# A minibinder against a SUF system NifU family Fe-S cluster assembly protein

The target is a SUF system NifU family Fe-S cluster assembly protein from an Erysipelotrichia bacterium.

Target sequence: MHTIKDNPILKREIMMDHYESPRNFQLSNDSFYRQIHVYSQSCQDDIHLQILINKDIIEDVRFEGKACVIATAATSIMTELIKGCSIKQANEIIENYFAMINQKEYDENLLKEAVALETIGKQANRISCATLSWNGLKELLNENEKKQSESNKN

Starting binder: DEEAEEEALDDDDLDGFGEIMRLLKESGFSREDFFEAVEESDSVEDLEEMLKEKGMDGKTLKKIIKLIKEHGLFRMFKRMLRRKKRRQ

Here is the predicted structure of the unmutated complex.
Amino acid sequence: MHTIKDNPILKREIMMDHYESPRNFQLSNDSFYRQIHVYSQSCQDDIHLQILINKDIIEDVRFEGKACVIATAATSIMTELIKGCSIKQANEIIENYFAMINQKEYDENLLKEAVALETIGKQANRISCATLSWNGLKELLNENEKKQSESNKN
Amino acid sequence: DEEAEEEALDDDDLDGFGEIMRLLKESGFSREDFFEAVEESDSVEDLEEMLKEKGMDGKTLKKIIKLIKEHGLFRMFKRMLRRKKRRQ
Repeated sequence: MHTIKDNPILKREIMMDHYESPRNFQLSNDSFYRQIHVYSQSCQDDIHLQILINKDIIEDVRFEGKACVIATAATSIMTELIKGCSIKQANEIIENYFAMINQKEYDENLLKEAVALETIGKQANRISCATLSWNGLKELLNENEKKQSESNKN
Repeated sequence: DEEAEEEALDDDDLDGFGEIMRLLKESGFSREDFFEAVEESDSVEDLEEMLKEKGMDGKTLKKIIKLIKEHGLFRMFKRMLRRKKRRQ
């Protein structure tokens, strides 16, 4: 009973730690970063998310903003999970995160600390906070995929 | 027992935690001094005295202590700090 999945107290510890000490919590001025602004009407969350992609690898992920505990913790955890991944690995992690939030089967080894958010999926009024930045990441990666597809036409 | 697990993890304690952090920021009381006091204290009562000695105003102190007691946050803060040290 010491895994995150089976330990509701550990889930709270993880979320509170990531809220109090958010990781990658500083935007870059480097114009090579791709950036998106995401806003949740239900929580008044306001997050700016950045990624730096080089040769199919997400080299860096950063964020800033003002958000509730859930949105901040979810974003902080996401930045740690995604940093250093290939786009393919990142998409697999994203699929598992949304599966978890939707109460479907998922791979807890891929999600690591993101498993702390599992029970938020059972609280309809909190789902938007838990998924805000993950949707932003999906959009940034989709934009990158479209660019690669267009370049490969020729 | 999914409902029982959900209720044990409900948003009220996370909201209480977020409110404490907002109160610290609004009052200008150092987060570092706050968590140092948590680390050095052995009870909520001990924490209250330490925060008063460190200069926290009485209105902010009452609100924070009430939130800690209502949501059982003292033990959670201790766990969070222990986790943070282990990472370092």

Every structure and binding effect here is computed, and nothing has been measured.

## The binder's first helix and the loop before it

F17P + M21E is strongly disfavored by the calculation. In the starting design, our current lead, F17 lies against target M16, Y19 and V69, and M21 against Y19. The mutant cannot be placed reliably. Proline probably distorts helix 1, and glutamate brings charge to a greasy patch, but the two effects can't be separated.

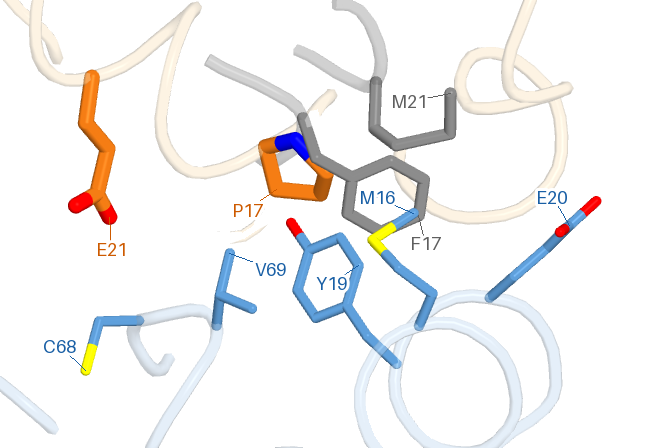
F17P + M21E near target M16, Y19 and V69, with old side chains in gray, new ones in orange and target residues in blue. Throughout, dashed lines are the polar contacts of just the one model drawn; a bond that most other predictions lack is treated as absent in the text.

The calculation disfavors L9D + R75W. Loop residue L9 rests on target P8, K11 and R12, whereas aspartate finds no lasting partner. Position 75 stays off the target with either side chain, so the lost leucine packing is the likelier cause.

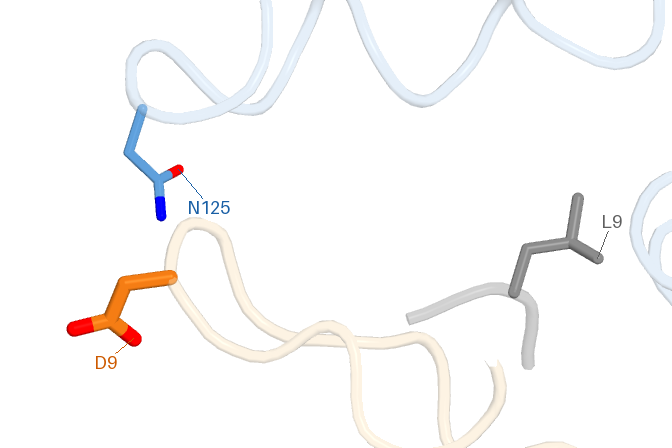
L9D near target N125, with the old binder laid onto the new pose.

L14F + L73I is heavily disfavored. In helix 1, L14 nestles against target M15, M16 and V69, while L73 in helix 5 only grazes M16. The mutant's pose is too uncertain to read. The ring may be too bulky, or the branched isoleucine may disturb the binder's own packing.

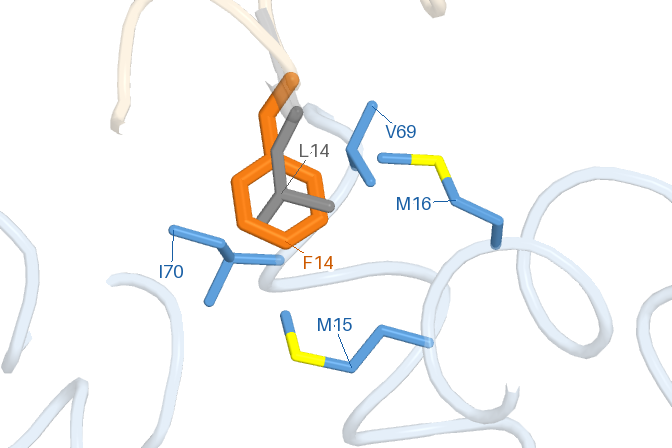
L14F beside target M15, M16, V69 and I70.

## Around target V69 and the helix carrying M16

G18Q + R83Y is strongly favored by the calculation and becomes the current lead. Where glycine hardly reached the target, Q18 lies against target C68 and V69 and hydrogen-bonds to the V69 backbone. In helix 5, R83 touched target I14 and made salt bridges with D17 and E113. Tyrosine instead spreads across L10, E13, I14 and D17, with a hydrogen bond to E113.

Binder K84 also gains a salt bridge to target D17, while F17 loses target V69 and R79 loses its bridge to target E13. Both new side chains plausibly help by covering more surface while making a polar contact, but neither is tested alone.

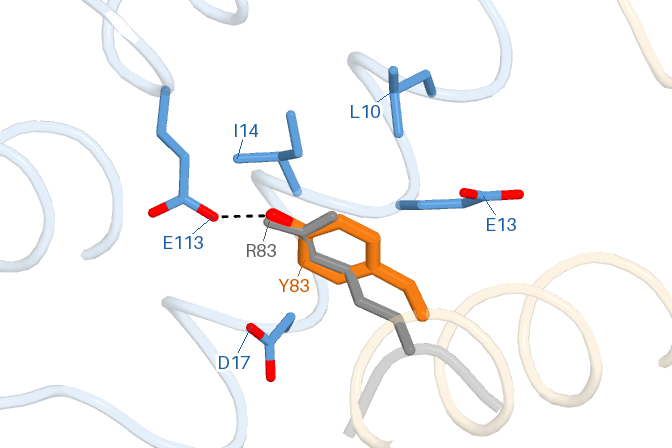
R83Y among target L10, E13, I14, D17 and E113.

With L14E + R31A, the design is sharply disfavored. Glutamate gives up the leucine's packing against target R12, M15 and M16, touching V69 and pairing with R126 instead, while binder D15 loses its own bridge to R126. In helix 2, alanine cannot keep R31's hydrogen bond to the target E20 backbone. Both replacements of L14 suggest that leucine's size and greasiness suit this site, though each comes with a second swap.

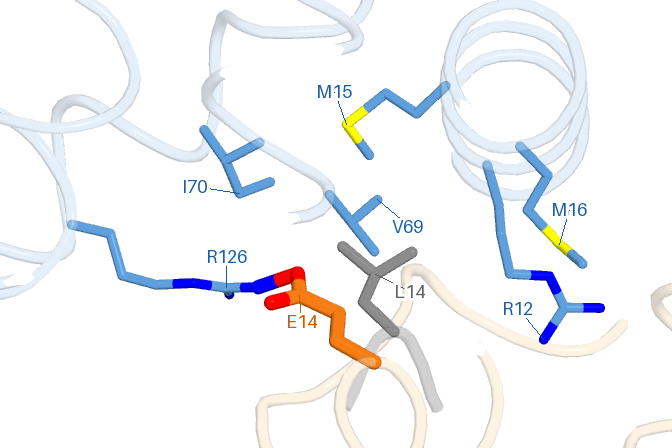
L14E among target R12, M15, M16, V69 and R126.

The calculation favors M76L, which joins the current lead. In helix 5, methionine touched target R12 and M16, and leucine touches only M16. Binder L14 regains target V69 and R79 recovers its bridge to target E13, although M80 slips off target E20. The shorter, less flexible leucine may let its neighbors settle more closely.

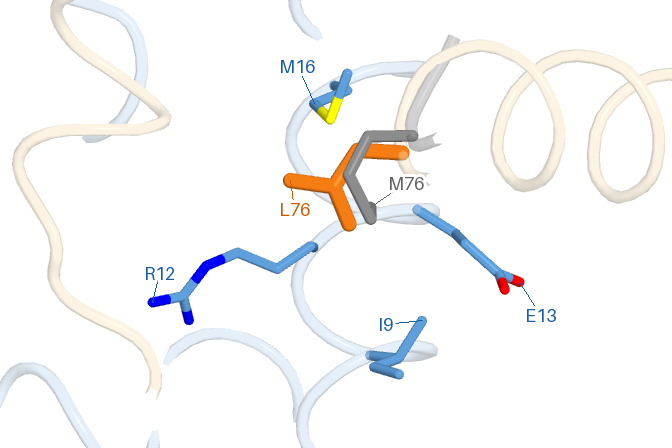
M76L facing target I9, R12, E13 and M16.

## The N-terminal stretch, near target R12 and R126

D10N is disfavored by the calculation. D10 makes a backbone hydrogen bond to target R12 that disappears with asparagine, and binder L9 lets go of target P8. Since the backbone atoms are the same, the negative charge presumably helps hold the loop near the arginine.

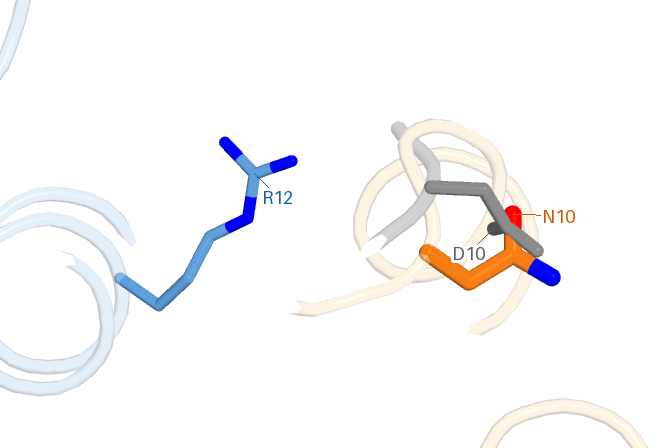
D10N next to target R12.

L9E + R79S comes out disfavored. Glutamate abandons the leucine's contacts with target P8, I9 and R12. In helix 5, serine still hydrogen-bonds to target E13, but lacks the arginine's salt bridge and its reach to I9. Either loss could be responsible.

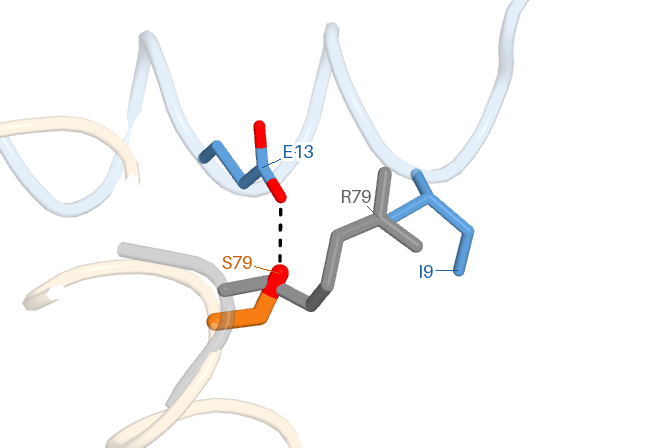
R79S beside target I9 and E13.

D11F leaves the calculation indifferent and is not kept. At the start of helix 1, D11 holds target R126 through a salt bridge and a backbone hydrogen bond. Phenylalanine instead lies against target T119, I120, Q123 and R126, so new packing seems to offset the lost polar contacts.

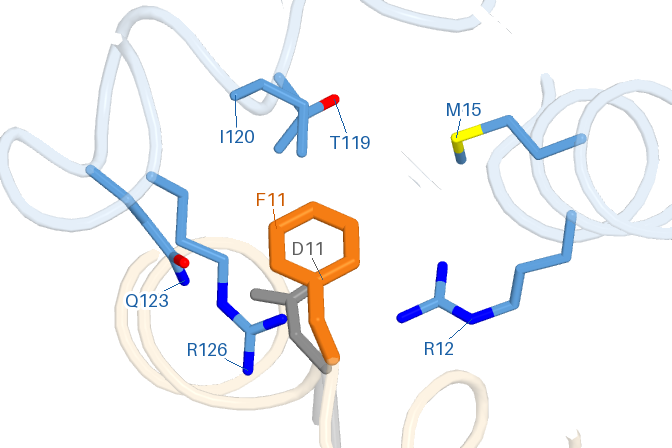
D11F near target T119, I120, Q123 and R126.

D11F + R31K is neither favored nor disfavored, and the current lead stands. The ring again forfeits the R126 bridge, this time resting on target I120 and Q123. Lysine preserves R31's salt bridge to target E20 and also bonds to its backbone, so either basic side chain appears to serve.

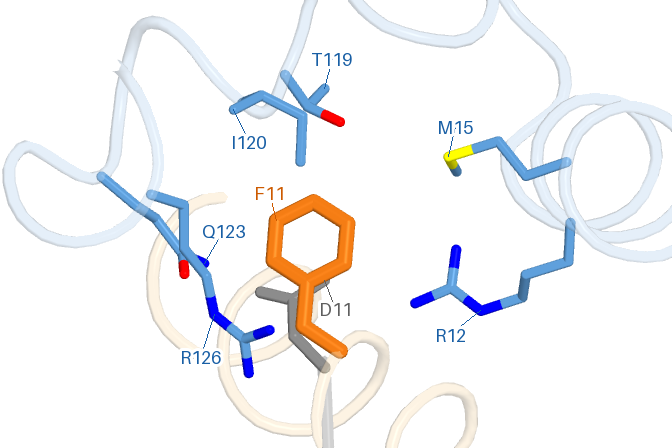
D11F with target I120, Q123 and R126 nearby.

On its own, L9E is disfavored. A backbone hydrogen bond to target R12 replaces the leucine's packing against P8, I9 and R12. This swap could therefore account for the result of L9E + R79S. Together with the aspartate mutant, it suggests that this site wants nonpolar contact despite the nearby positive charge.

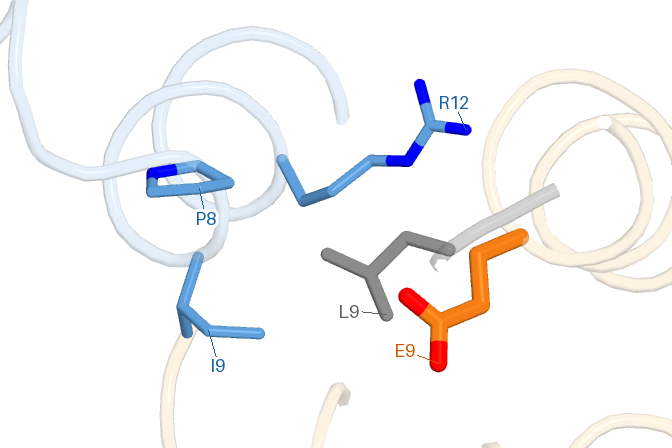
L9E against target P8, I9 and R12.

A8M makes no real difference to the calculation. Neither side chain settles on the target from this loop position, so the current lead keeps alanine.

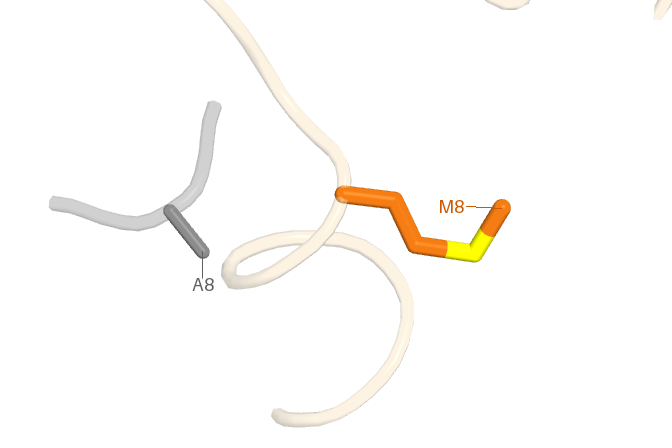
A8M with the old binder laid onto the new pose and no target residue close enough to draw.

## Helix 5 and the R126 patch

The calculation rates K62R + M80F level with the current lead, and neither swap is kept. Position 62, in helix 4, stays clear of the target. Phenylalanine retains M80's contacts with target M16 and D17 and adds E20, and binder D12 pairs with target R126. Against that, binder Y83 loses its bond to target E113 and K84 its bridge to target E20, so gains and losses may cancel.

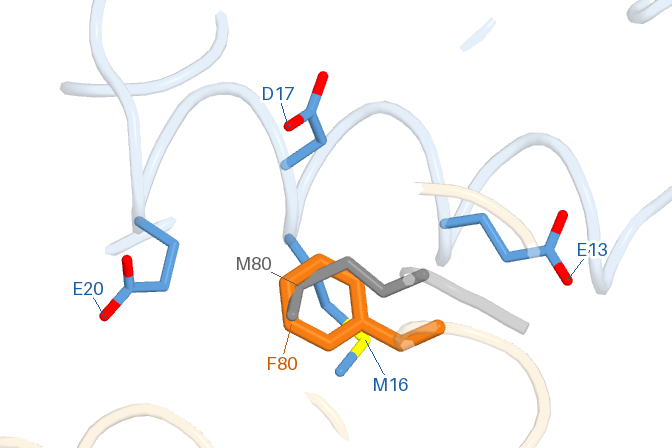
M80F over target E13, M16, D17 and E20.

D11S + D15S is disfavored by the calculation. Both aspartates form salt bridges with target R126, whereas S11 offers only a hydrogen bond and S15 scarcely reaches it. The loop loosens too, with L9 leaving target P8 and D10 losing its bond to target R12. Phenylalanine was tolerated at 11, so the likely trouble is removing both charges without adding any packing.

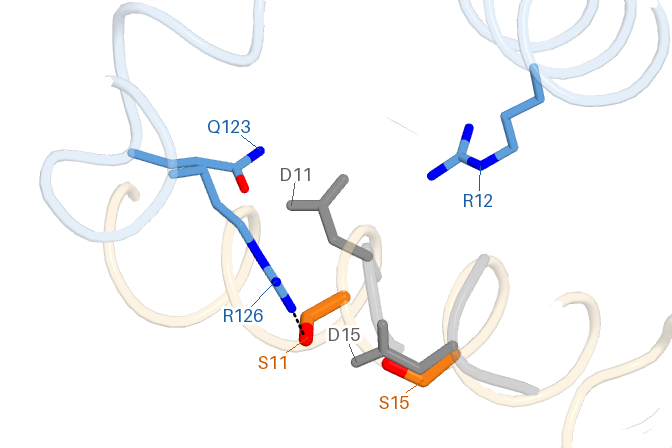
D11S + D15S near target R12, Q123 and R126.

For R79S + M80F, the result is essentially unchanged, and the current lead stays. Serine trades the arginine's I9 contact and E13 salt bridge for a hydrogen bond to target E13, while phenylalanine covers target M16 and D17 as methionine did. R79 looks dispensable, at least alongside F80, which fits L9E being the costly part of the earlier pair.

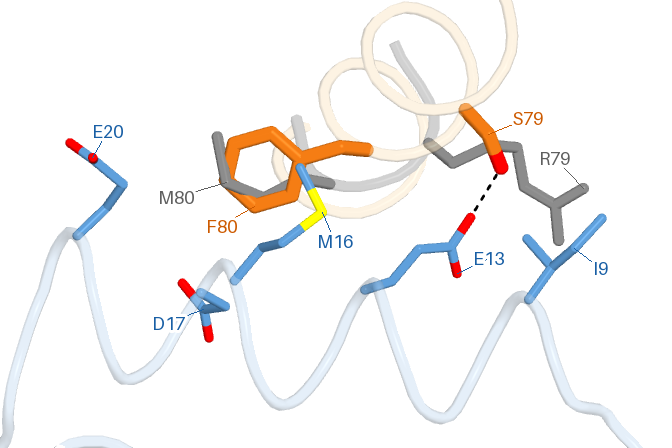
R79S + M80F along target I9, E13, M16, D17 and E20.

R75V is neutral in the calculation and is left out. Neither side chain engages the target consistently, so there is little at the interface to change.

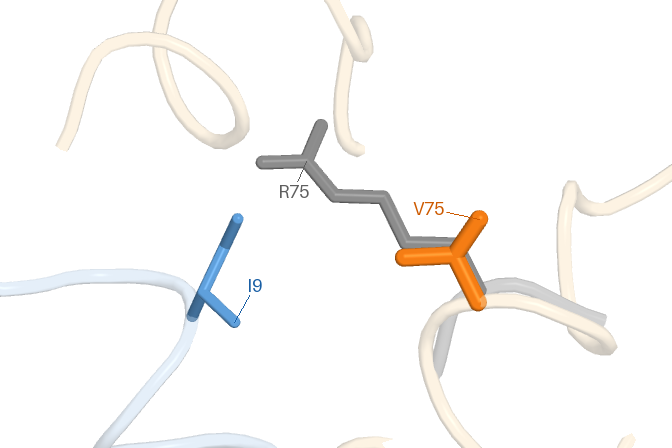
R75V near target I9.

The calculation strongly disfavors K84Y. K84 makes salt bridges with target D17 and E20 and a hydrogen bond to S21, while tyrosine merely brushes D17 and S21. Binder R86 also loses its bridge to target E13. The ring that suits neighboring position 83 has a partly nonpolar surface to cover there, whereas position 84 faces carboxylates and seems to need positive charge.

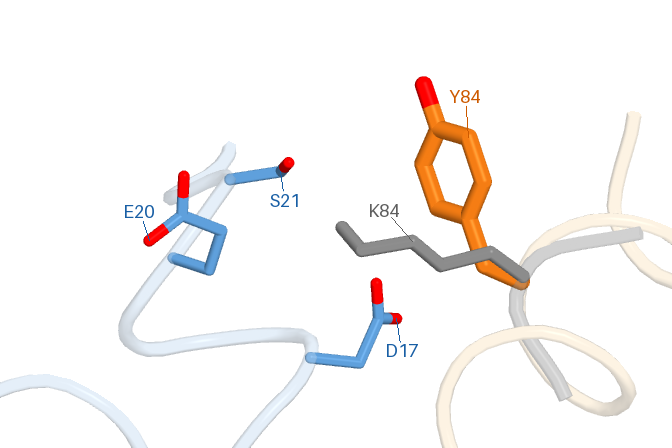
K84Y facing target D17, E20 and S21.

## What the target wants

The best design carries G18Q + M76L + R83Y. It is strongly favored over the start, and its predicted interface is confident.

Final binder: DEEAEEEALDDDDLDGFQEIMRLLKESGFSREDFFEAVEESDSVEDLEEMLKEKGMDGKTLKKIIKLIKEHGLFRLFKRMLRYKKRRQ

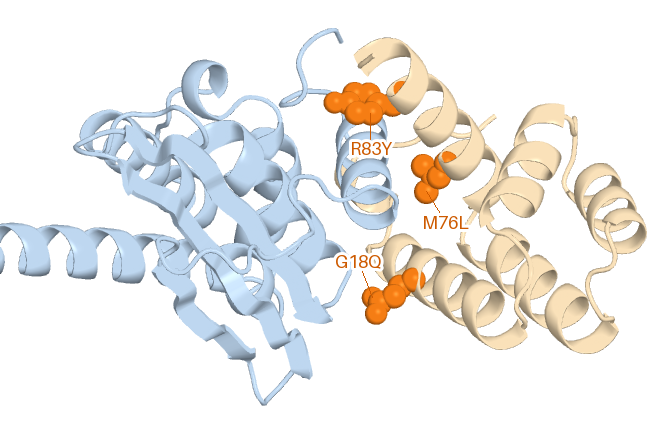
The final complex, with the target in pale blue, the binder in pale orange and side chains that differ from the start as orange spheres.

The predictions favor a nonpolar center, with binder L14, F17, M21, L76, F77 and M80 covering target M15, M16, Y19 and V69. Leucine is preferred to methionine at 76, while 80 also accepts phenylalanine. At the edges, Q18 and Y83 are favored as a pair, each combining packing with a hydrogen bond, to target V69 and E113 respectively.

Around that center, the predictions favor complementary charge. Target D17 and E20 call for K84 and are also met by R87 and by arginine or lysine at 31. Target R12 and R126 suit the binder's acidic D10, D11, D13 and D15, although a ring can stand in at 11. L9 should stay nonpolar, and the swaps at 8, 62 and 75 offer no gain.

The clearest things to avoid are glutamate at 9, asparagine at 10, tyrosine at 84 and serines at both 11 and 15. On the weaker evidence of paired swaps, the predictions also argue against bulk or charge at 14, proline at 17 and an acid at 21.